Fitting an antibody to a MIP18 family-like domain

The starting design is an antibody Fv whose heavy and light chain loops sit against a helix and a nearby loop of its target, a MIP18 family-like domain-containing protein.

Target: MGRKHVALQRRVARVLAGWNDPHDTKPYPQLDIVQQVDIAEDGEVNLTVKPARPHCPCCLLDLDALRKRLLEVKGVSFVQINVVDIPAAPRWTRAVNR

Starting design: VH: EVQLVQSGAEVKKPGASVKVSCKASGYDFTKQTIHWVRQAPGQGLEWIGGILARLDRKVYRRKFQGRVTMTADTSTSTVYMELSSLRSEDTAVYYCARENEYDAFDVWGQGTLVTVSS VL: DVQVTQSPSSLSASVGDRVTITCRSSQSLLDNNGKNELSWYLHKPGKAPQLLIYEASNRASGVPDRFSGSGSGTDFTLTISSLQPEDFATYYCMQSADADFTFGQGTKVEIK

Folding the sequences together gives this model.
């Protein structure tokens, strides 16, 4: 594992640890929203999420805000958020990643 | 108002273990990595490792891998660093420090002197 | 491994002097966003270290104007424009571009 890759993982982890659900003061990982995090050595981040409230527009907007925030992290080149385990998952995935 | 308060000085014999605590207050300590840094007499600062409590993410400097364990107790807002198989070279002041968003250590504990002597 | 080396190891100066400390990295600390992953700390015996400068040139909150940081890539400088009695301390640079965090060996500033 490259030295820059570990530093990148550290910075992404810091963002995720502090990113609270808009309806709860707890962060996404404590609410089981974050299902998987894949961080490539070249800075590609693939985040798999299950939204806590599958019909709430503010939760979708919050995922868009998270993607934009992750793109600001030093060394991140690309962010995709894959929404899973809700009826509208494909629609949310397209909307968040546009 | 953000503070890191460490446990008191320890005297240990070679081969023993020491566990130093770092209690955080004034912020949600689980959101930011707490690092441990030591300074042996006459030496500079040396990074040991860190723990991000919310994700249970631990990174240790290779030199300490196998001898150091970092844990967190969210109910008491406390991080622990345990160093085993102590040697005289481990005599140092041990600091905990908070990582900020700019990859710097912006808040430090007061330090804990660990003395290892026969 | 990224190594950082400070110069000088120690110096003696008078109140009011301009003091310059250098930190040199074995590899560039400049990231893809144009930010240098280097910070400076002040450490006095019996006290906790104190952050002075982050990202090579930004003063931390509460740090007086006489402290400034400069440089990019591999060569960095901490400058104290007019040394004060409370500036007697050991100064450290630290790189954060690596998996490990690495401190320089320190520069002890002694007041004459």
């Amino acid at each position: 594992m490259g030295r820059k890759h570990v530093a990148l993982q550290r910075r992404v982890a810091r963002v995720l640890a502090g990113w609270n659900d808009p309806h709860d003061t707890k962060p996404y990982p404590q609410l089981d929203i974050v299902q998987q995090v894949d961080i490539a050595e070249d800075g590609e981040v693939n985040l798999t999420v299950k939204p806590a409230r599958p019909h709430c527009p503010c939760c979708l907007l919050d995922l868009d805000a998270l993607r934009k925030r992750l793109l600001e992290v030093k060394g991140v080149s690309f962010v995709q958020i894959n929404v899973v385990d809700i009826p509208a998952a494909p629609r949310w995935t397209r909307a968040v990643n546009r | 108002e953000v503070q890191l308060v460490q446990s008191g000085a320890e005297v240990k014999k070679p081969g023993a273990s020491v566990k130093v605590s770092c209690k955080a207050s004034g912020y949600d300590f689980t959101k930011q990595t707490i690092h441990w840094v030591r300074q042996a007499p006459g030496q500079g600062l040396e990074w040991i490792g860190g723990i991000l409590a919310r994700l249970d993410r631990k990174v240790y400097r290779r030199k300490f891998q196998g001898r150091v364990t970092m844990t967190a107790d969210t109910s008491t807002s406390t991080v622990y660093m345990e160093l085993s198989s102590l040697r005289s070279e481990d005599t140092a002041v041990y600091y905990c420090a908070r990582e900020n968003e700019y990859d710097a250590f912006d808040v430090w504990g007061q330090g804990t002197l660990v003395t290892v002597s026969s | 491994d990224v190594q950082v080396t400070q110069s000088p190891s120690s110096l003696s100066a008078s109140v009011g002097d301009r003091v310059t400390i250098t930190c040199r990295s074995s590899q560039s600390l400049l990231d893809n966003n144009g930010k240098n992953e280097l910070s400076w700390y002040l450490h006095k015996p019996g006290k906790a270290p104190q952050l002075l400068i982050y990202e090579a040139s930004n003063r931390a909150s509460g740090v007086p104007d006489r402290f400034s940081g400069s440089g990019s890539g591999t060569d960095f400088t901490l400058t104290i424009s007019s040394l004060q009695p409370e500036d007697f301390a050991t100064y450290y640079c630290m790189q954060s571009a690596d998996a490990d965090f690495t401190f320089g060996q320190g520069t002890k500033v002694e007041i004459k």

However plausible they look, all structures and binding effects here are computed, not measured. Binder residues carry H: or L: for the heavy or light chain, numbered sequentially along each; target residues have no prefix.

The target presents R10, R11 and R14 on the helix and K74 on the loop. H:E99, H:D103, L:E37 and L:E55 form salt bridges with this basic patch. Farther along the helix, H:L52 and H:L55 cover A13 and A17, while the light chain meets R3 and V6 at the other end.

Problem 1. Are L:E37W and L:A97W together expected to enhance or reduce affinity?

Solution. They are expected to reduce it. L:E37 forms a salt bridge with R11, and L:A97 grazes R3 and A7. The variant cannot be placed reliably, so its contacts are unknown, but lost charge or added bulk could be responsible.

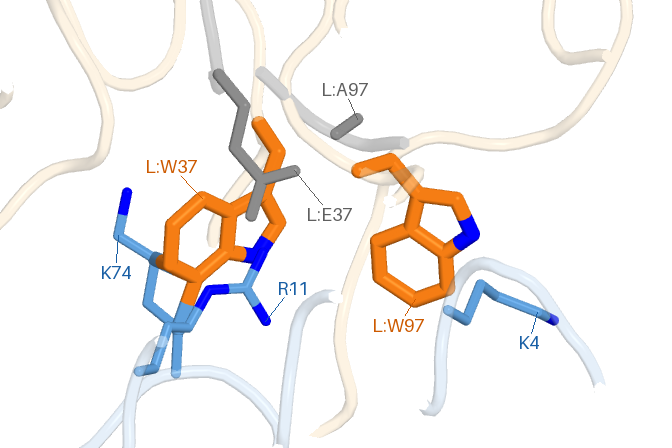
L:E37W and L:A97W near K4, R11 and K74, with old side chains gray, new ones orange and target residues blue. Each close-up shows one of several predicted models, with close polar atoms joined by dashes; the text counts only contacts that most of the models share.

Problem 2. Frankly, is L:A99V bad news for binding?

Solution. Yes, predicted binding suffers. The alanine rests against V6. No dependable structure emerges with valine, whose branched side chain may be too large for the space.

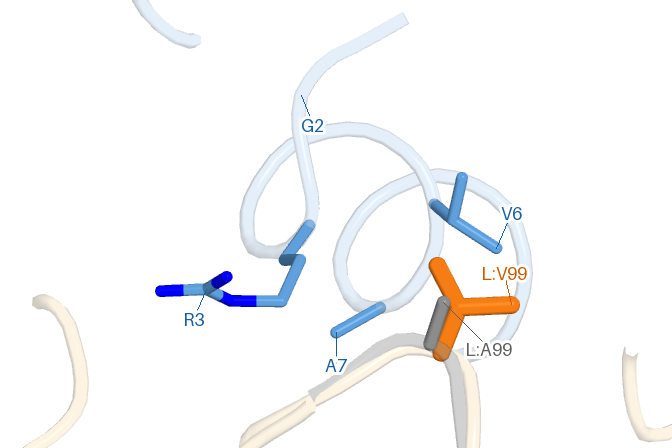
L:A99V, laid onto the earlier pose, near R3, V6 and A7.

Problem 3. Does the antibody bind better with H:Y102A and L:A99S?

Solution. No, it is predicted to bind worse. H:Y102 only brushes K74, while serine puts a polar group where L:A99 meets the nonpolar V6. The new arrangement is uncertain, and either substitution could be at fault.

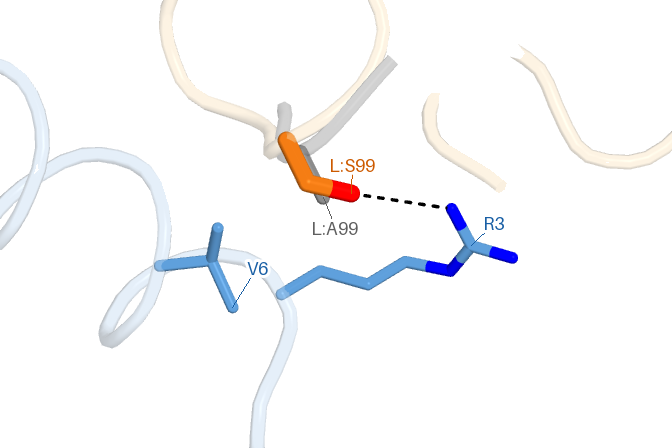
L:A99S beside R3 and V6.

Problem 4. Do H:L52V and L:D31N improve complementarity with the target?

Solution. No, modelled binding worsens. Valine shortens the side chain covering A13 and A17, and asparagine removes a negative charge lying against K74. Both are plausible costs, though there is no trustworthy pose to check them in.

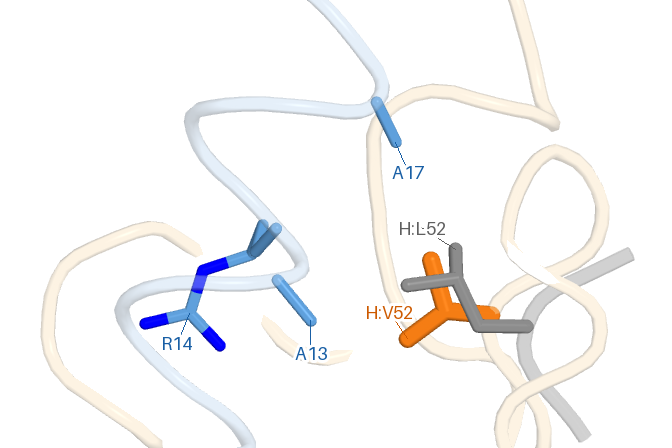
H:L52V beside A13, R14 and A17.

Problem 5. Can a variant with H:E99Y, H:N100Q and H:D103W out-bind the best design so far?

Solution. No, it falls short in the prediction. H:E99 pairs with R14, which H:N100 hardly reaches, and H:D103 bridges to R10, R11, R14 and K74. The new contacts are unresolved, but trading acids for aromatic rings probably leaves the basic patch poorly compensated.

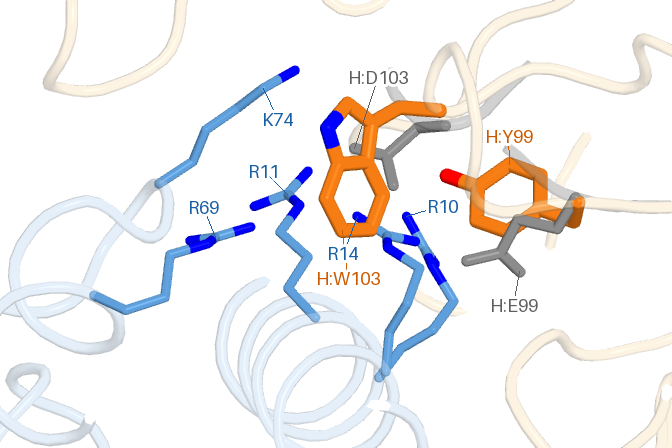
H:D103W and H:E99Y, laid onto the earlier pose, near R10, R11, R14 and K74.

Problem 6. Estimate whether H:L52Y with L:Q27D improves, impairs or maintains binding.

Solution. The pair likely impairs it, by this computation. H:L52 lies against A13 and A17, and L:Q27 hydrogen-bonds to R3. The variant has no settled placement; tyrosine may crowd the helix, or the shorter aspartate may miss R3.

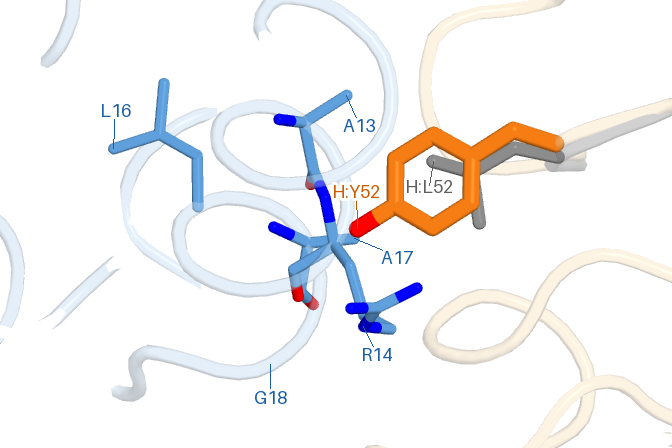
H:L52Y, laid onto the earlier pose, near A13, R14 and A17.

Problem 7. Is H:D103Q expected to enhance or reduce affinity?

Solution. It is expected to reduce it. This round isolates the aspartate amid R10, R11, R14 and K74. Glutamine's position is uncertain, but a neutral amide cannot form salt bridges, which suggests that the charge matters.

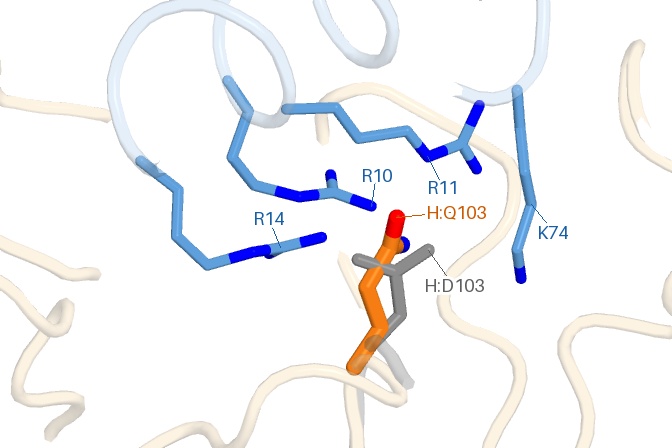
H:D103Q, laid onto the earlier pose, among R10, R11, R14 and K74.

Problem 8. Are L:N33Y and L:A97W bad news for binding?

Solution. Yes, computed binding suffers. L:N33 skims E72 through G75, and L:A97 skims R3 and A7. Such light contacts do not explain the loss, and the variant yields no reliable pose. Light contact need not mean room for a ring.

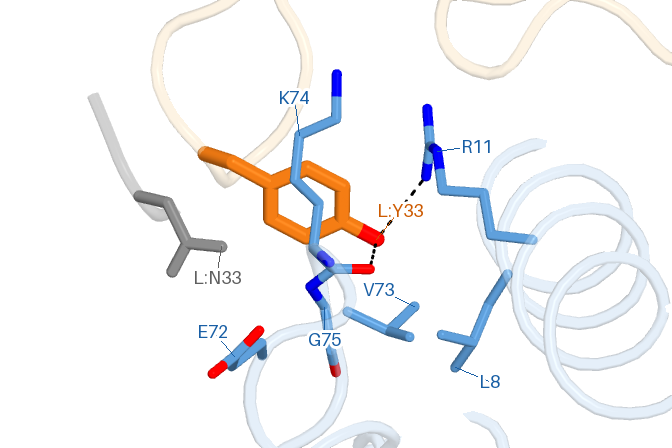
L:N33Y near E72, V73, K74 and G75.

Problem 9. Does the antibody bind better with L:K35E and L:E37Y?

Solution. No, the prediction is worse, so the starting design still stands. L:K35 lies at the fringe of K74, where an acid looks sensible, but tyrosine forfeits the salt bridge from L:E37 to R11. Without a dependable structure, that explanation remains an inference.

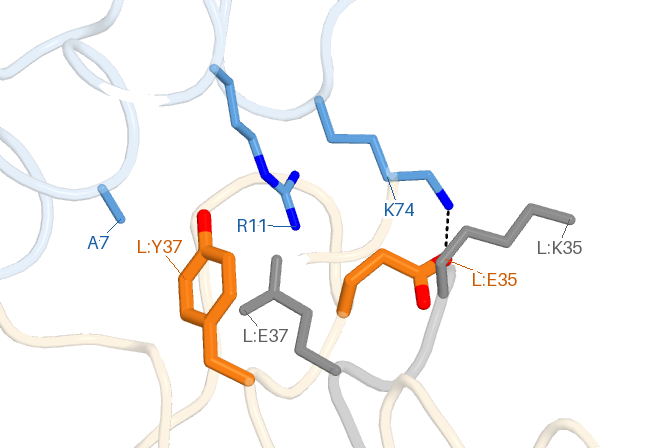
L:E37Y and L:K35E near A7, R11 and K74.

Problem 10. Does L:E37D improve complementarity with the target?

Solution. Yes, predicted binding improves, and the substitution is carried forward. Glutamate bridges to R11 alone, whereas aspartate engages K74 as well. The charge is unchanged, so the shorter side chain apparently positions it better.

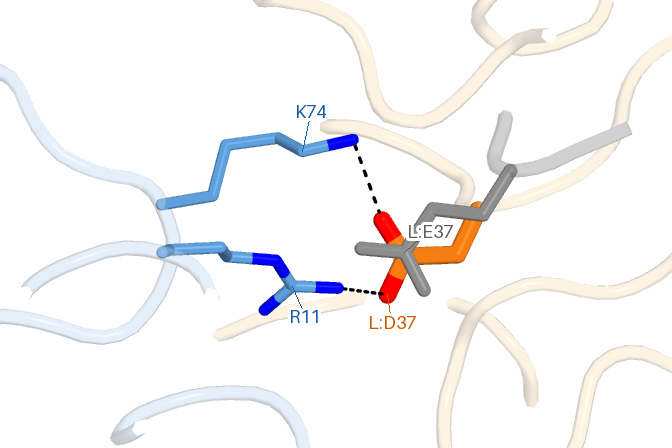
L:E37D beside R11 and K74.

Problem 11. Can the H:R54Y variant out-bind the best design so far?

Solution. No, it is predicted to tie and is not kept. In the current design, arginine touches A17 and P27 and hydrogen-bonds with N20, Q30 and the A17 backbone. Tyrosine instead lies against P29 and Q30, bonding to the Q30 backbone. Elsewhere, contacts with V6 and E72 appear while H:L55 leaves A17. Gains and losses seem to cancel.

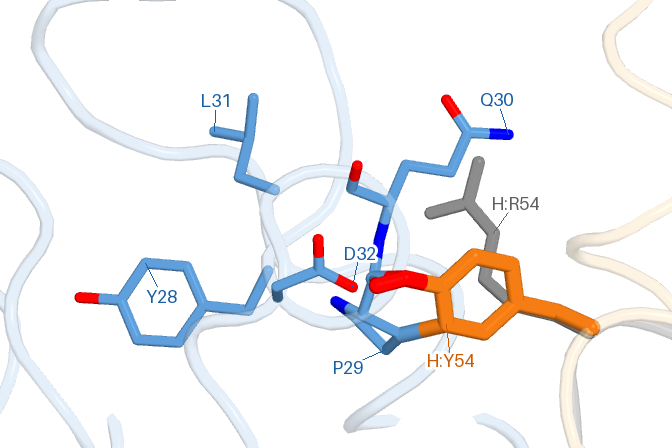
H:R54Y near P29 and Q30, with the old binder laid onto the new pose.

Problem 12. Estimate whether H:D103E with L:D31S improves, impairs or maintains binding.

Solution. The pair likely improves it, according to the model, and both are kept. Glutamate retains the bridges to R10, R11 and K74 but gives up R14. Serine eases away from K74 as L:N33 settles against it, and H:R57 gains a hydrogen bond to the V6 backbone. The benefit may lie in this resettling, and neither substitution can claim it alone.

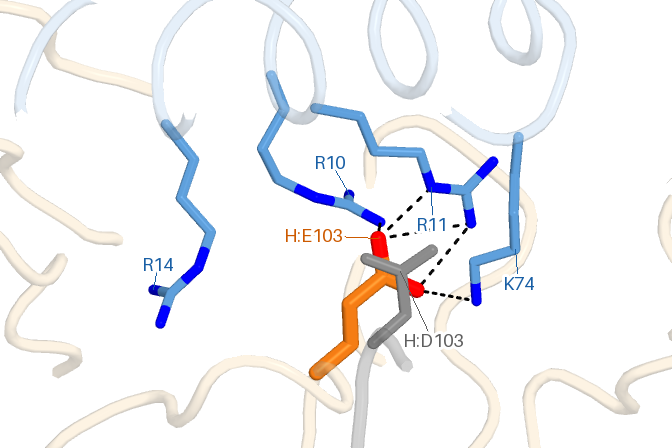
H:D103E among R10, R11, R14 and K74.

Problem 13. Are H:L52F, H:R57H and L:A97Y expected to enhance or reduce affinity?

Solution. They are expected to reduce it sharply. H:L52 covers A13 and A17, H:R57 holds R10 and the V6 backbone, and L:A97 grazes K4, A7 and R11. No credible pose results. The larger rings may crowd the helix, and histidine may lack arginine's reach.

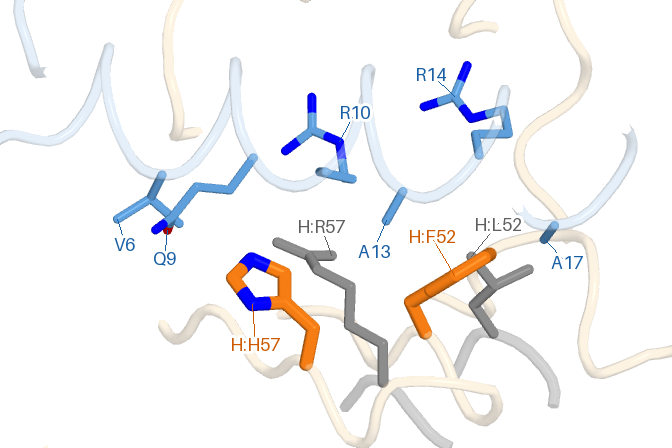
H:L52F and H:R57H near V6, R10, A13 and A17.

Problem 14. Plainly put, are H:L55I, L:N33I and L:F101R bad news for binding?

Solution. Yes, predicted binding suffers badly. H:L55 nestles against A13, A17 and P29, L:N33 against K74, and L:F101 against R10. The new contacts are unknown. Arginine beside R10 could be repelled, though either isoleucine might also fit poorly.

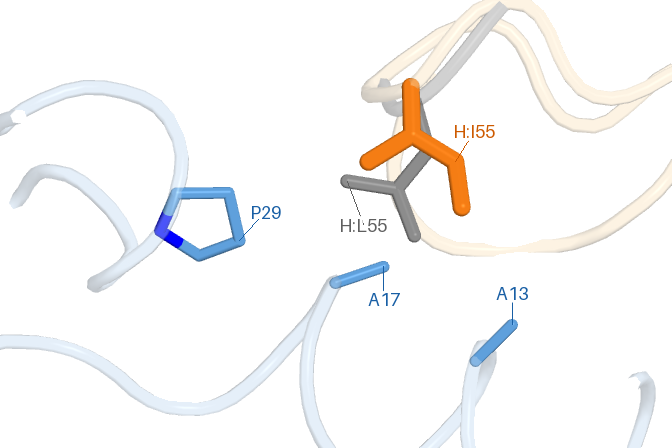
H:L55I, laid onto the earlier pose, near A13, A17 and P29.

Problem 15. Does the antibody bind better with H:R54L, H:E101D and L:N33K?

Solution. Yes, it is predicted to, and all three are carried forward. Leucine loses a hydrogen bond to the A17 backbone but preserves packing with A17, P27 and Q30. H:D101 forms a salt bridge with R14, which the glutamate now scarcely contacts. L:K33 extends the K74 contact along E72 and V73 and bonds to the backbone of L71 and V76, whose carbonyls presumably suit its positive charge. Nearby, H:E99 gains a hydrogen bond to R14, L:N32 bonds to V76, and L:D37 presses against K74. The credit belongs to the set.

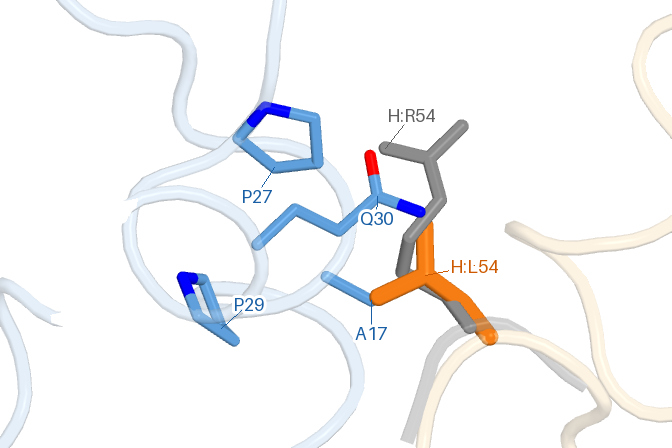
H:R54L near A17, P27, P29 and Q30.

Problem 16. Do H:Q32Y, H:R57Y and H:N100T improve complementarity with the target?

Solution. No, modelled binding worsens, and the set is dropped. H:Y32 stays as marginal to R14 as the glutamine, while H:T100 gains a backbone hydrogen bond to it. H:Y57 keeps contact with Q9 and R10 but loses the bond to V6, and the backbones of L:S96 and L:D98 release R10. These losses probably outweigh the gain.

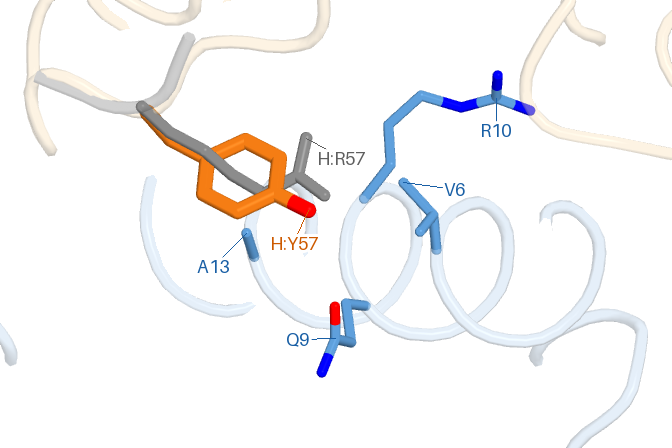
H:R57Y near V6, Q9, R10 and A13.

The best design overall comes from round 15 and is predicted, with a confidently modelled interface, to bind far better than the start. It carries H:R54L, H:E101D, H:D103E, L:D31S, L:N33K and L:E37D.

Final design: VH: EVQLVQSGAEVKKPGASVKVSCKASGYDFTKQTIHWVRQAPGQGLEWIGGILALLDRKVYRRKFQGRVTMTADTSTSTVYMELSSLRSEDTAVYYCARENDYEAFDVWGQGTLVTVSS VL: DVQVTQSPSSLSASVGDRVTITCRSSQSLLSNKGKNDLSWYLHKPGKAPQLLIYEASNRASGVPDRFSGSGSGTDFTLTISSLQPEDFATYYCMQSADADFTFGQGTKVEIK

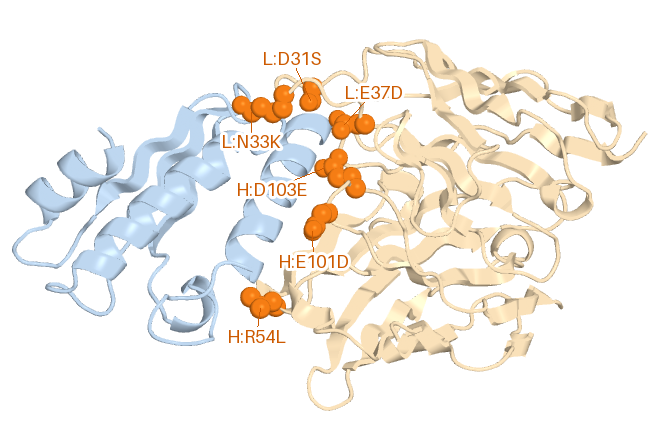
The final complex, with the target pale blue, the binder pale orange and side chains that differ from the start as orange spheres.

What does this target want from a binder? The predictions favor well-placed acids at its basic patch: H:E103 facing R10, R11 and K74, L:D37 facing R11 and K74, and H:D101 facing R14. Length matters alongside charge, most clearly at L:37, where aspartate outranks glutamate.

Around that patch, they favor leucines at H:52, H:54 and H:55 over the surface formed by A13, A17, P27 and P29, and a small alanine at L:99 against V6. The favored design also uses long hydrogen-bond donors, H:R57 and L:K33, to reach the target's backbone, and holds R10 with L:F101 and the backbones of L:S96 and L:D98.

They disfavor neutralizing H:103 or enlarging L:99. Aromatic rings at L:37, L:97, H:52 and H:57, and arginine at L:101, also look best avoided, although each appears only in combination with other substitutions.